Antibody recognition of the bacterial toxin MazF

The antibody Fv described here covers a surface of strands and loops on a bacterial protein, the transcriptional modulator of MazE/toxin MazF. Leucines and a valine form a nonpolar patch there, bordered by lysines and glutamates.

Target sequence: MRNAGDVVLFRFPQADLAEGKLRPALLLGKLPGEFDDWLTCMVSSQTRHYLPDFDEIVQEGDPDFARSGLKLESVIRVGRLAVIEGDHLLGEVGRITDERLKRIKRHLADWVLE

Starting Fv: VH: QVQLQESGPGLVKPSETLSLTCTVSGFSVNDRWNHWVRQAPGKGLEWLGVILPRGSTTYNTPFTSRLTISVDTSKNQFSLKLSSVTAADTAVYYCARLDDWALAHWGQGTLVTVSS VL: EIVLTQSPDFQSVTPKEKVTITCRASQSVSILLHWYQQKPDQSPKLLIKHINTLMSGIPSRFSGSGSGTDFTLTINSLEAEDAATYYCQQSLGDPVTFGQGTKLEIK

This is the structural model for those sequences.
């Protein structure tokens, strides 16, 4: 069963002939309606792309680093949104704290309402 | 292409410290999780520990008092020290590297014999 | 710590037969279950990652299946060169863990 705040793996298609690597994404919520579609934001190990007061970093030593299943310090890119069909979500690897999820949702909502 | 190569003495005396180095080529040692795994003769694979890109380590519980894993970024290497060895520490020692959520890259292994 | 238990520990097999090796995890490992082949005096070789993704160069007679806690490696028509020890391994938990191994020999 999938829940908001879960860190999940998906495979992003590559333009080259190589099979894409697994990529983590954060589930923000299931879309309304009958389809199994999930709003997600992308997770990247490229921490230089971090936007202060908007994005979140999950760092080695944070209380949710291990339970998130992330293998590298990572930025949760709050503005890098995607809708992913449930059939394309390959599996859960962990979850973030509820406090971090609430901050992410608040930053996204505040930005959209501007 | 990522390649890993173990190096170090093949013979260590009881009570001394076993010291091995893994040289990484093709990529930075800091880009992934780097592991040590060993295999006693005729036995299965035994995970020893891991070092993360920022230097955090986790060791398998039986080894926490004797094992040190470290990294040298200038030489693109990571190392293992196991203190107070006995004959039970005789094994082939492998370094391995996590990539795409799997231990995809392994060294050839080096046999370390603990003997008087 | 996540314990992986393989079955059987040992199997003597006739060429061309189908071989099934199982791996049971003490808790869910999601899709982060991998299979390795180790021949005598060699390092482990990653055969299958993420339950069922064959690594480049691995013959199609090898396949993986399962979910959550119960996983299977299948060799659909055994070749003599497949005589080896096979290990499952999970990379979800910290620490990573290996199954105890399954040795296949040719009759």
């Amino acid at each position: 069963m999938r829940n908001a705040g879960d860190v999940v793996l998906f495979r992003f298609p590559q333009a080259d002939l190589a099979e894409g690597k697994l990529r983590p994404a954060l589930l923000l919520g299931k879309l309304p309606g009958e389809f199994d579609d999930w709003l997600t934001c992308m997770v990247s190990s490229q921490t230089r792309h971090y936007l202060p007061d908007f994005d979140e970093i999950v760092q080695e030593g944070d209380p949710d680093f291990a339970r998130s299943g992330l293998k590298l310090e990572s930025v949760i890119r709050v503005g890098r949104l995607a809708v992913i069909e449930g059939d394309h979500l390959l599996g859960e690897v962990g979850r973030i704290t509820d406090e971090r999820l609430k901050r992410i949702k608040r930053h996204l909502a505040d930005w959209v309402l501007e | 292409q990522v390649q890993l190569q173990e190096s170090g003495p093949g013979l260590v005396k009881p009570s001394e410290t076993l010291s091995l180095t893994c040289t990484v080529s093709g990529f930075s040692v800091n880009d992934r999780w780097n592991h040590w795994v060993r295999q006693a003769p005729g036995k299965g694979l035994e995970w020893l520990g891991v070092i993360l890109p920022r230097g955090s380590t986790t060791y398998n519980t039986p080894f926490t008092s004797r094992l040190t894993i470290s990294v040298d970024t200038s030489k693109n290497q990571f190392s293992l020290k196991l203190s107070s060895v006995t004959a039970a520490d005789t094994a082939v020692y492998y370094c391995a590297r996590l990539d795409d959520w799997a231990l995809a890259h392994w060294g050839q292994g080096t046999l370390v014999t603990v003997s008087s | 710590e996540i314990v992986l238990t393989q079955s059987p520990d040992f199997q003597s097999v006739t060429p061309k037969e189908k071989v099934t090796i199982t791996c049971r995890a003490s808790q869910s490992v999601s899709i982060l279950l991998h299979w390795y082949q180790q021949k005598p005096d060699q390092s482990p070789k990653l055969l299958i990652k993420h339950i069922n993704t064959l690594m480049s160069g691995i013959p199609s007679r090898f396949s993986g299946s399962g979910s959550g806690t119960d996983f299977t490696l299948t060799i659909n028509s055994l070749e003599a060169e497949d005589a080896a020890t096979y290990y499952c391994q999970q990379s979800l938990g910290d620490p990573v863990t290996f199954g105890q191994g399954t040795k296949l020999e040719i009759k």

Numbering is sequential along each chain. All structures and outcomes are computed, and no experiment supports them. Each step alters the parent sequence, the best design up to that point.

1. Changing heavy-chain Trp33 to Tyr and Asp100 to Phe gives a far poorer predicted binder. Trp33 lies against target Lys71 and hydrogen-bonds to its backbone, while Asp100 touches target Lys21 and bonds to the Leu22 backbone. The variant cannot be placed reliably, and neither change can be blamed alone.

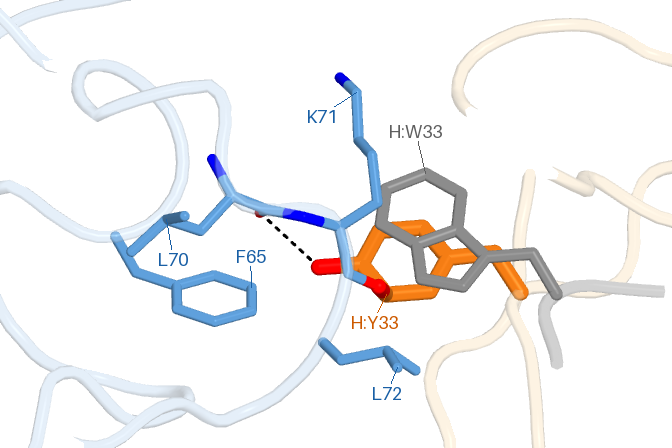
Heavy-chain Trp33 to Tyr near target Phe65, Lys71 and Leu72, with the old side chain gray, the new one orange and target residues blue. These views use one predicted model apiece and draw its polar contacts as dashes; the description keeps to bonds found in a majority of the models.

2. With heavy-chain Pro53 to Leu and light-chain Ser91 to Gln, predicted binding is sharply reduced. Pro53 only grazes target Glu60, and Ser91 bonds through its backbone to target Lys71. No dependable arrangement emerges, perhaps because loop shape changes or the larger residues crowd their neighbours.

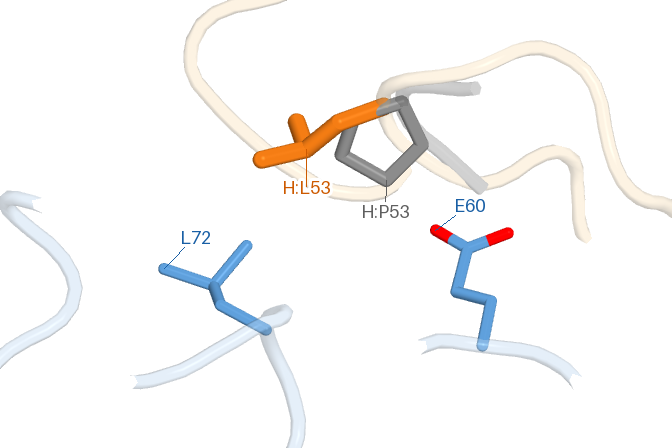
Heavy-chain Pro53 to Leu, laid onto the parent's pose, with target Glu60 and Leu72.

3. Heavy-chain Arg32 to Tyr and Asp100 to Asn greatly reduce predicted binding. Arg32 has no steady target contact, so losing the negative charge of Asp100 beside target Lys21 is a plausible cause, although the new contacts are uncertain.

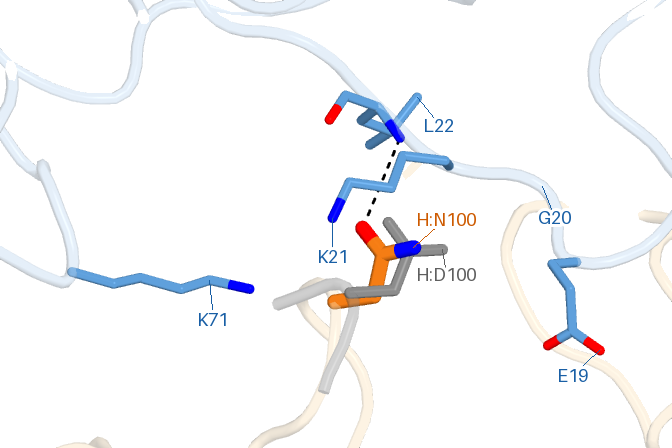
Heavy-chain Asp100 to Asn with target Lys21, Leu22 and Lys71.

4. Heavy-chain Leu52 to Ile and Arg54 to Gly yield a poorer predicted binder. Both original residues rest on target Glu60, and Arg54 forms a salt bridge with target Glu73. The variant's position is unresolved, but glycine has no side chain to supply that pairing.

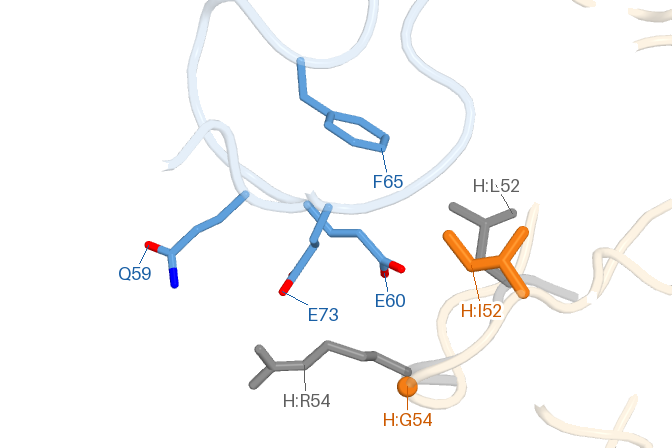
Heavy-chain Leu52 to Ile and Arg54 to Gly, laid onto the parent's pose, with target Glu60, Phe65 and Glu73.

5. After heavy-chain Ser56 to Thr and light-chain Ser91 to Thr, predicted binding is improved. Thr56 keeps the hydrogen bond to target Glu60, Thr91 keeps its backbone bond to target Lys71, and heavy-chain Trp33 now reaches target Phe65. Threonine retains the hydroxyl and adds a methyl group, which may steady either loop. Both changes enter the parent sequence.

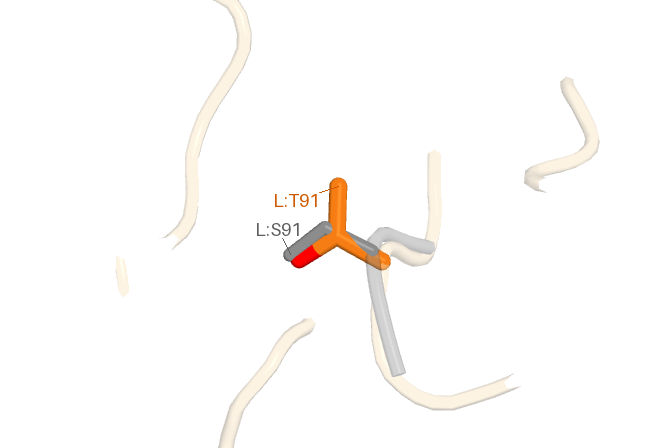
Light-chain Ser91 to Thr, with no target residue close enough to draw.

6. Light-chain Val96 to Tyr makes a much poorer predicted binder. Val96 has no lasting target contact and the variant has no reliable placement, so contacts do not explain the result. The ring may crowd the junction of the antibody chains.

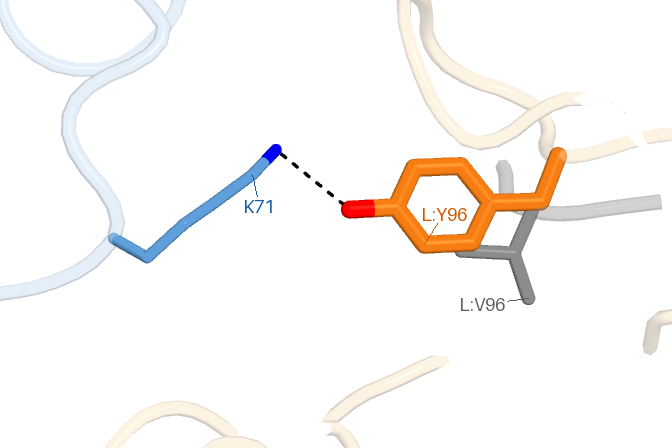
Light-chain Val96 to Tyr with target Lys71.

7. Heavy-chain Leu98 to Glu and Trp101 to Ile reduce predicted binding severely. Both parent residues press against target Lys71, and Trp101 also covers target Leu9, Leu22 and Pro24. The new complex is ill defined; adding a charge and removing the broad ring could each spoil this nonpolar contact.

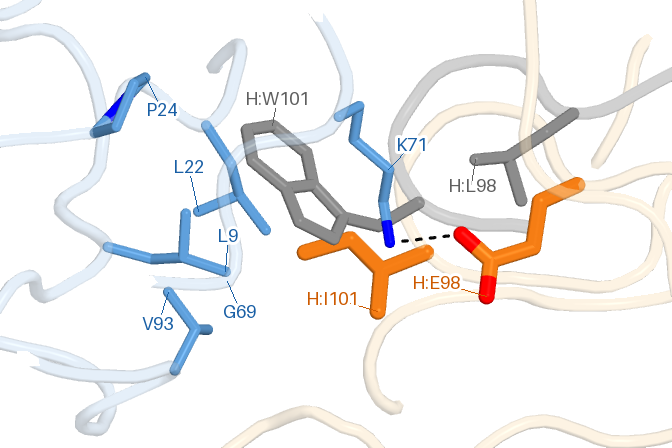
Heavy-chain Trp101 to Ile and Leu98 to Glu with target Leu9, Leu22, Pro24 and Lys71.

8. With heavy-chain Trp101 to Tyr and light-chain Leu92 to Phe, predicted binding is essentially unchanged. Tyr101 retains target Leu9 and Lys71 but loses Leu22 and Pro24, while Phe92 takes over the contact with target Val93. Light-chain Ile31 leaves target Leu22, and light-chain Thr91 loses its bond to target Lys71. A smaller aromatic ring appears adequate in this pairing, but the parent sequence stays.

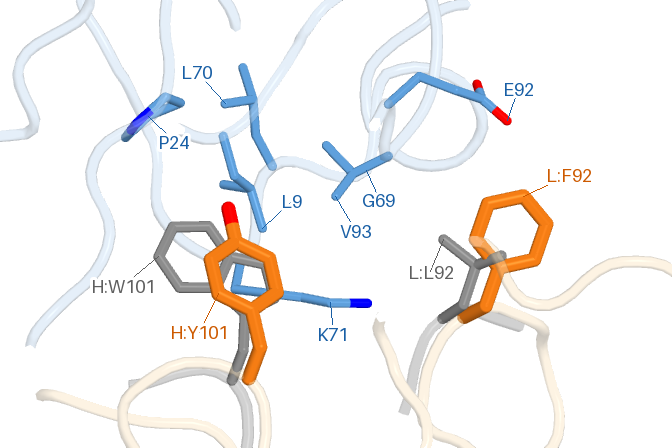
Heavy-chain Trp101 to Tyr and light-chain Leu92 to Phe with target Leu9, Lys71 and Val93.

9. Light-chain Ser30 to Gly and Leu32 to Ile produce a far poorer predicted binder. Ser30 hydrogen-bonds to the backbone of target Glu92, and Leu32 brushes target Leu9, Leu22 and Val93. With no trustworthy new structure, the missing hydroxyl and the altered branching both remain possible causes.

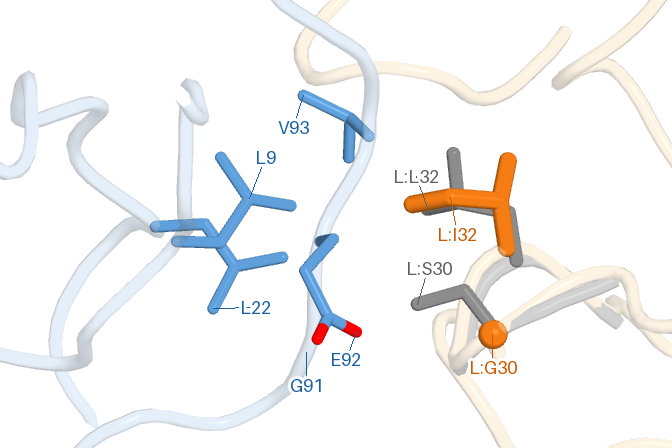
Light-chain Leu32 to Ile and Ser30 to Gly with target Leu9, Leu22, Glu92 and Val93.

10. On changing heavy-chain Asp31 to Phe and Leu52 to Phe, predicted binding is reduced. Phe31 finds no steady partner, and position 52 moves from target Glu60 to Leu72. Heavy-chain Trp33 and Arg54 lose their hydrogen bonds to target Lys71 and Glu60, respectively. Light-chain Asp94 gains a salt bridge to target Lys71, but light-chain Lys49 approaches the similarly charged target Arg11. The added bulk seems to shift the interface.

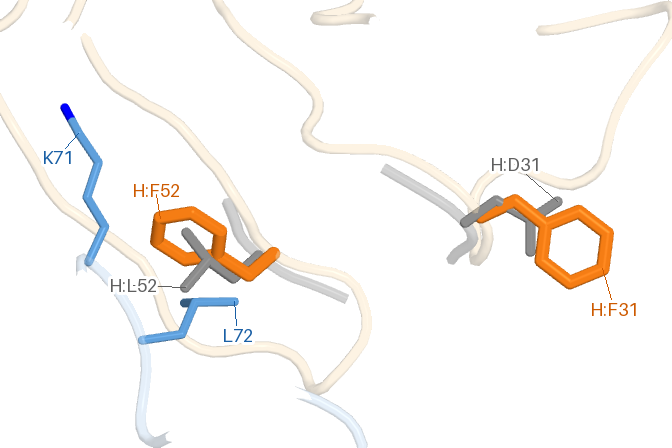
Heavy-chain Leu52 to Phe and Asp31 to Phe with target Lys71 and Leu72, the parent laid onto the new pose.

11. Heavy-chain Asp100 to Pro greatly reduces predicted binding. Aspartate lies against target Lys21 and bonds to the Leu22 backbone, whereas the variant settles nowhere convincingly. Proline removes the carboxylate and constrains the loop, and either effect could matter.

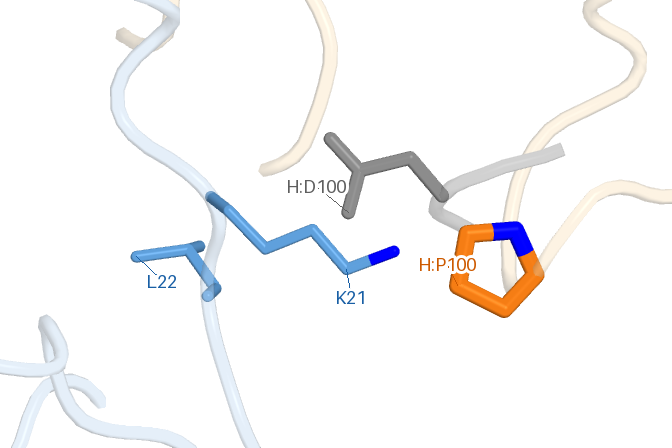
Heavy-chain Asp100 to Pro with target Lys21 and Leu22.

12. The variant with heavy-chain Arg32 to Gln and Ala104 to Glu is a better predicted binder. In the current parent, Arg32 sits near the positive target Lys21; neutral Gln32 instead meets target Leu72. Position 104 makes no steady contact either way, and heavy-chain Trp33 leaves target Phe65. Relief of repulsion is plausible, although the changes are not tested separately. Both are carried forward.

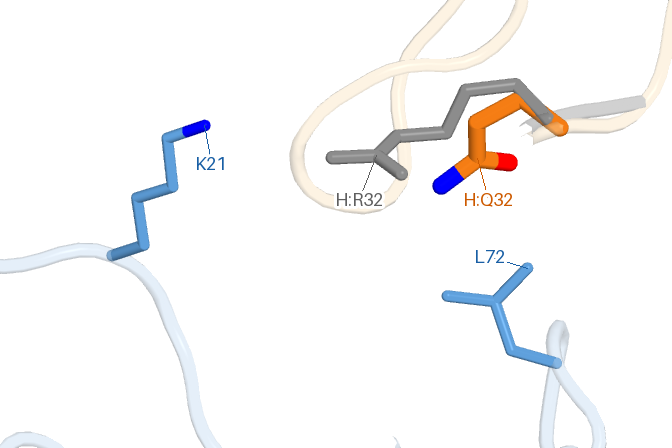
Heavy-chain Arg32 to Gln with target Lys21 and Leu72.

13. Heavy-chain Pro53 to Lys gives a poorer predicted binder. Where proline only skims target Glu60 and Leu72, the lysine backbone bonds to Glu60. Heavy-chain Leu52 gains target Phe65, while heavy-chain Gln32 loses target Leu72. These exchanges do not clearly explain the decline; proline's rigidity may be useful.

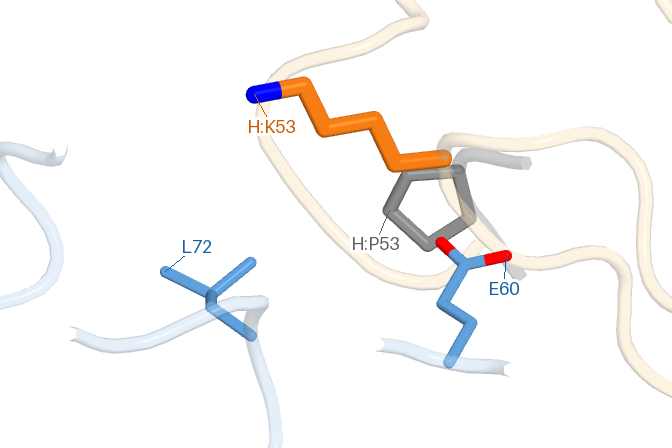
Heavy-chain Pro53 to Lys with target Glu60 and Leu72.

14. With heavy-chain Trp101 to Met, predicted binding is sharply reduced. The indole spans target Leu9, Leu22, Pro24, Gly69, Lys71 and Val93, and no reliable complex is modelled without it. Together with steps 7 and 8, this suggests that the site prefers a flat aromatic face to an aliphatic chain.

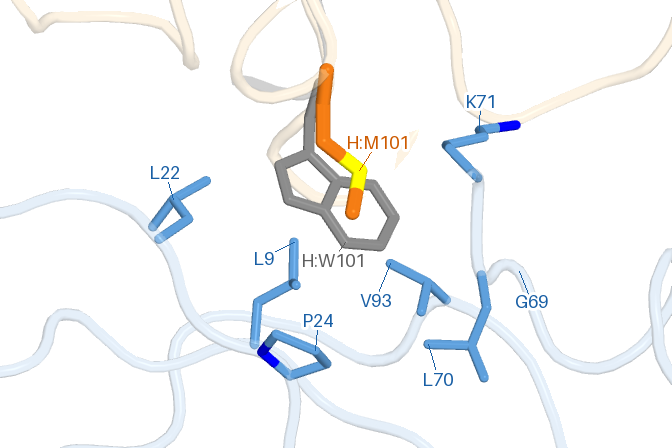
Heavy-chain Trp101 to Met with target Leu9, Leu22, Pro24, Lys71 and Val93.

15. Heavy-chain Asp100 to Phe and light-chain His50 to Glu make a far poorer predicted binder. Both parent residues engage target Leu22, Asp100 by hydrogen bonding and His50 by packing. The new contacts are uncertain, but phenylalanine's side chain cannot make that bond, and glutamate probably suits a leucine neighbour poorly.

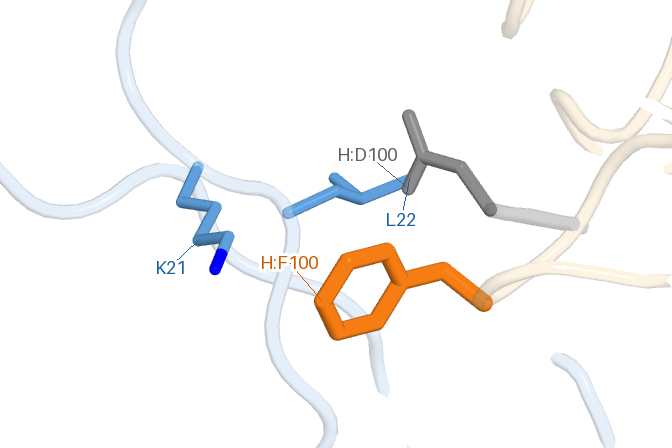
Heavy-chain Asp100 to Phe with target Lys21 and Leu22.

16. Heavy-chain Leu52 to Asp and Leu98 to Ile reduce predicted binding severely. Asp52 puts a negative charge beside target Glu60, and Ile98 loses contact with target Lys71. The hydrogen bonds lost in step 10 disappear again. Gains elsewhere, including a salt bridge from heavy-chain Asp100 to target Arg11, apparently do not compensate.

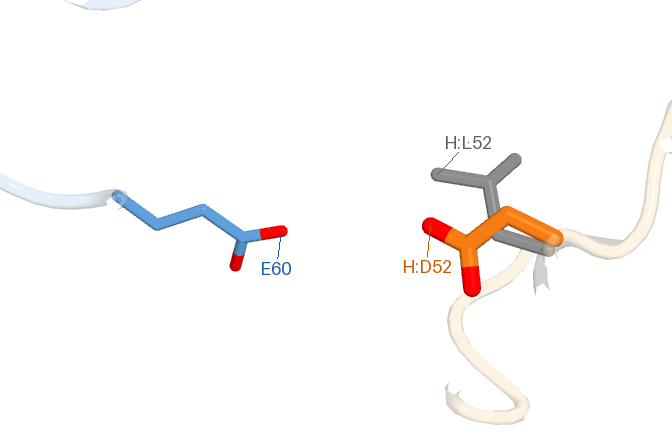
Heavy-chain Leu52 to Asp with target Glu60, the parent laid onto the new pose.

17. Heavy-chain Trp33 to Gln gives a far better predicted binder. Glutamine keeps both the packing on target Lys71 and the hydrogen bond to its backbone. Heavy-chain Leu52 now reaches target Phe65, and heavy-chain Pro53 replaces Gln32 against target Leu72. A slimmer, flexible side chain may let the neighbouring loop settle closer. The change is kept.

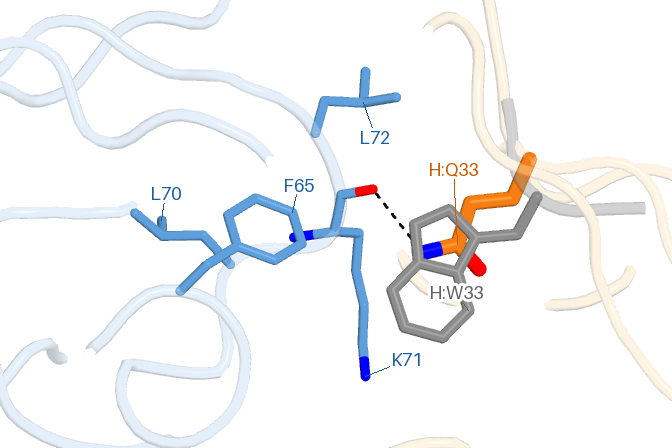
Heavy-chain Trp33 to Gln with target Phe65, Lys71 and Leu72.

The best design comes from step 17 and is a far better predicted binder than the start, with a confidently modelled interface. It carries heavy-chain Gln32, Gln33, Thr56 and Glu104, and light-chain Thr91.

Final Fv: VH: QVQLQESGPGLVKPSETLSLTCTVSGFSVNDQQNHWVRQAPGKGLEWLGVILPRGTTTYNTPFTSRLTISVDTSKNQFSLKLSSVTAADTAVYYCARLDDWALEHWGQGTLVTVSS VL: EIVLTQSPDFQSVTPKEKVTITCRASQSVSILLHWYQQKPDQSPKLLIKHINTLMSGIPSRFSGSGSGTDFTLTINSLEAEDAATYYCQQTLGDPVTFGQGTKLEIK

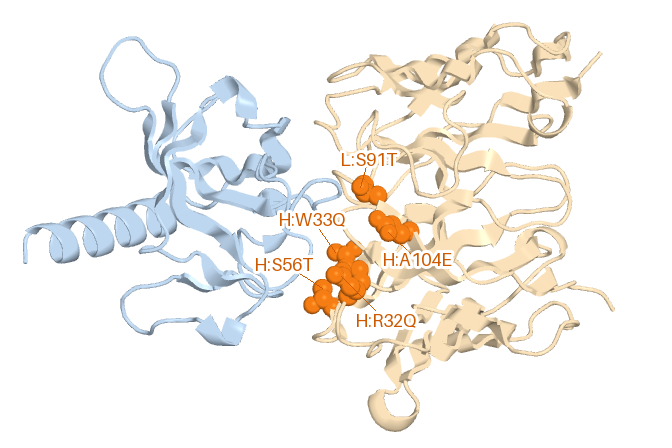
The final complex, with the target pale blue, the binder pale orange and side chains that differ from the start as orange spheres.

The predictions favor an aromatic residue at heavy-chain 101 over the target's nonpolar patch, supported by light-chain Ile31, Leu32, His50 and Leu92. Around target Lys71, they favor glutamine over tryptophan at heavy-chain 33, alongside heavy-chain Leu98 and backbone bonds from light-chain 91 and 92. At the rim, the preferred design pairs heavy-chain Asp99 and Asp100 with target Lys21, heavy-chain Arg54 with target Glu73, heavy-chain Thr56 with target Glu60, and light-chain Ser30 with the backbone of target Glu92.

Single changes argue against heavy-chain Lys53, Pro100 and Met101, and light-chain Tyr96. Less certainly, paired changes suggest keeping leucine at heavy-chain 52 and avoiding like charges beside target Glu60 and Lys21.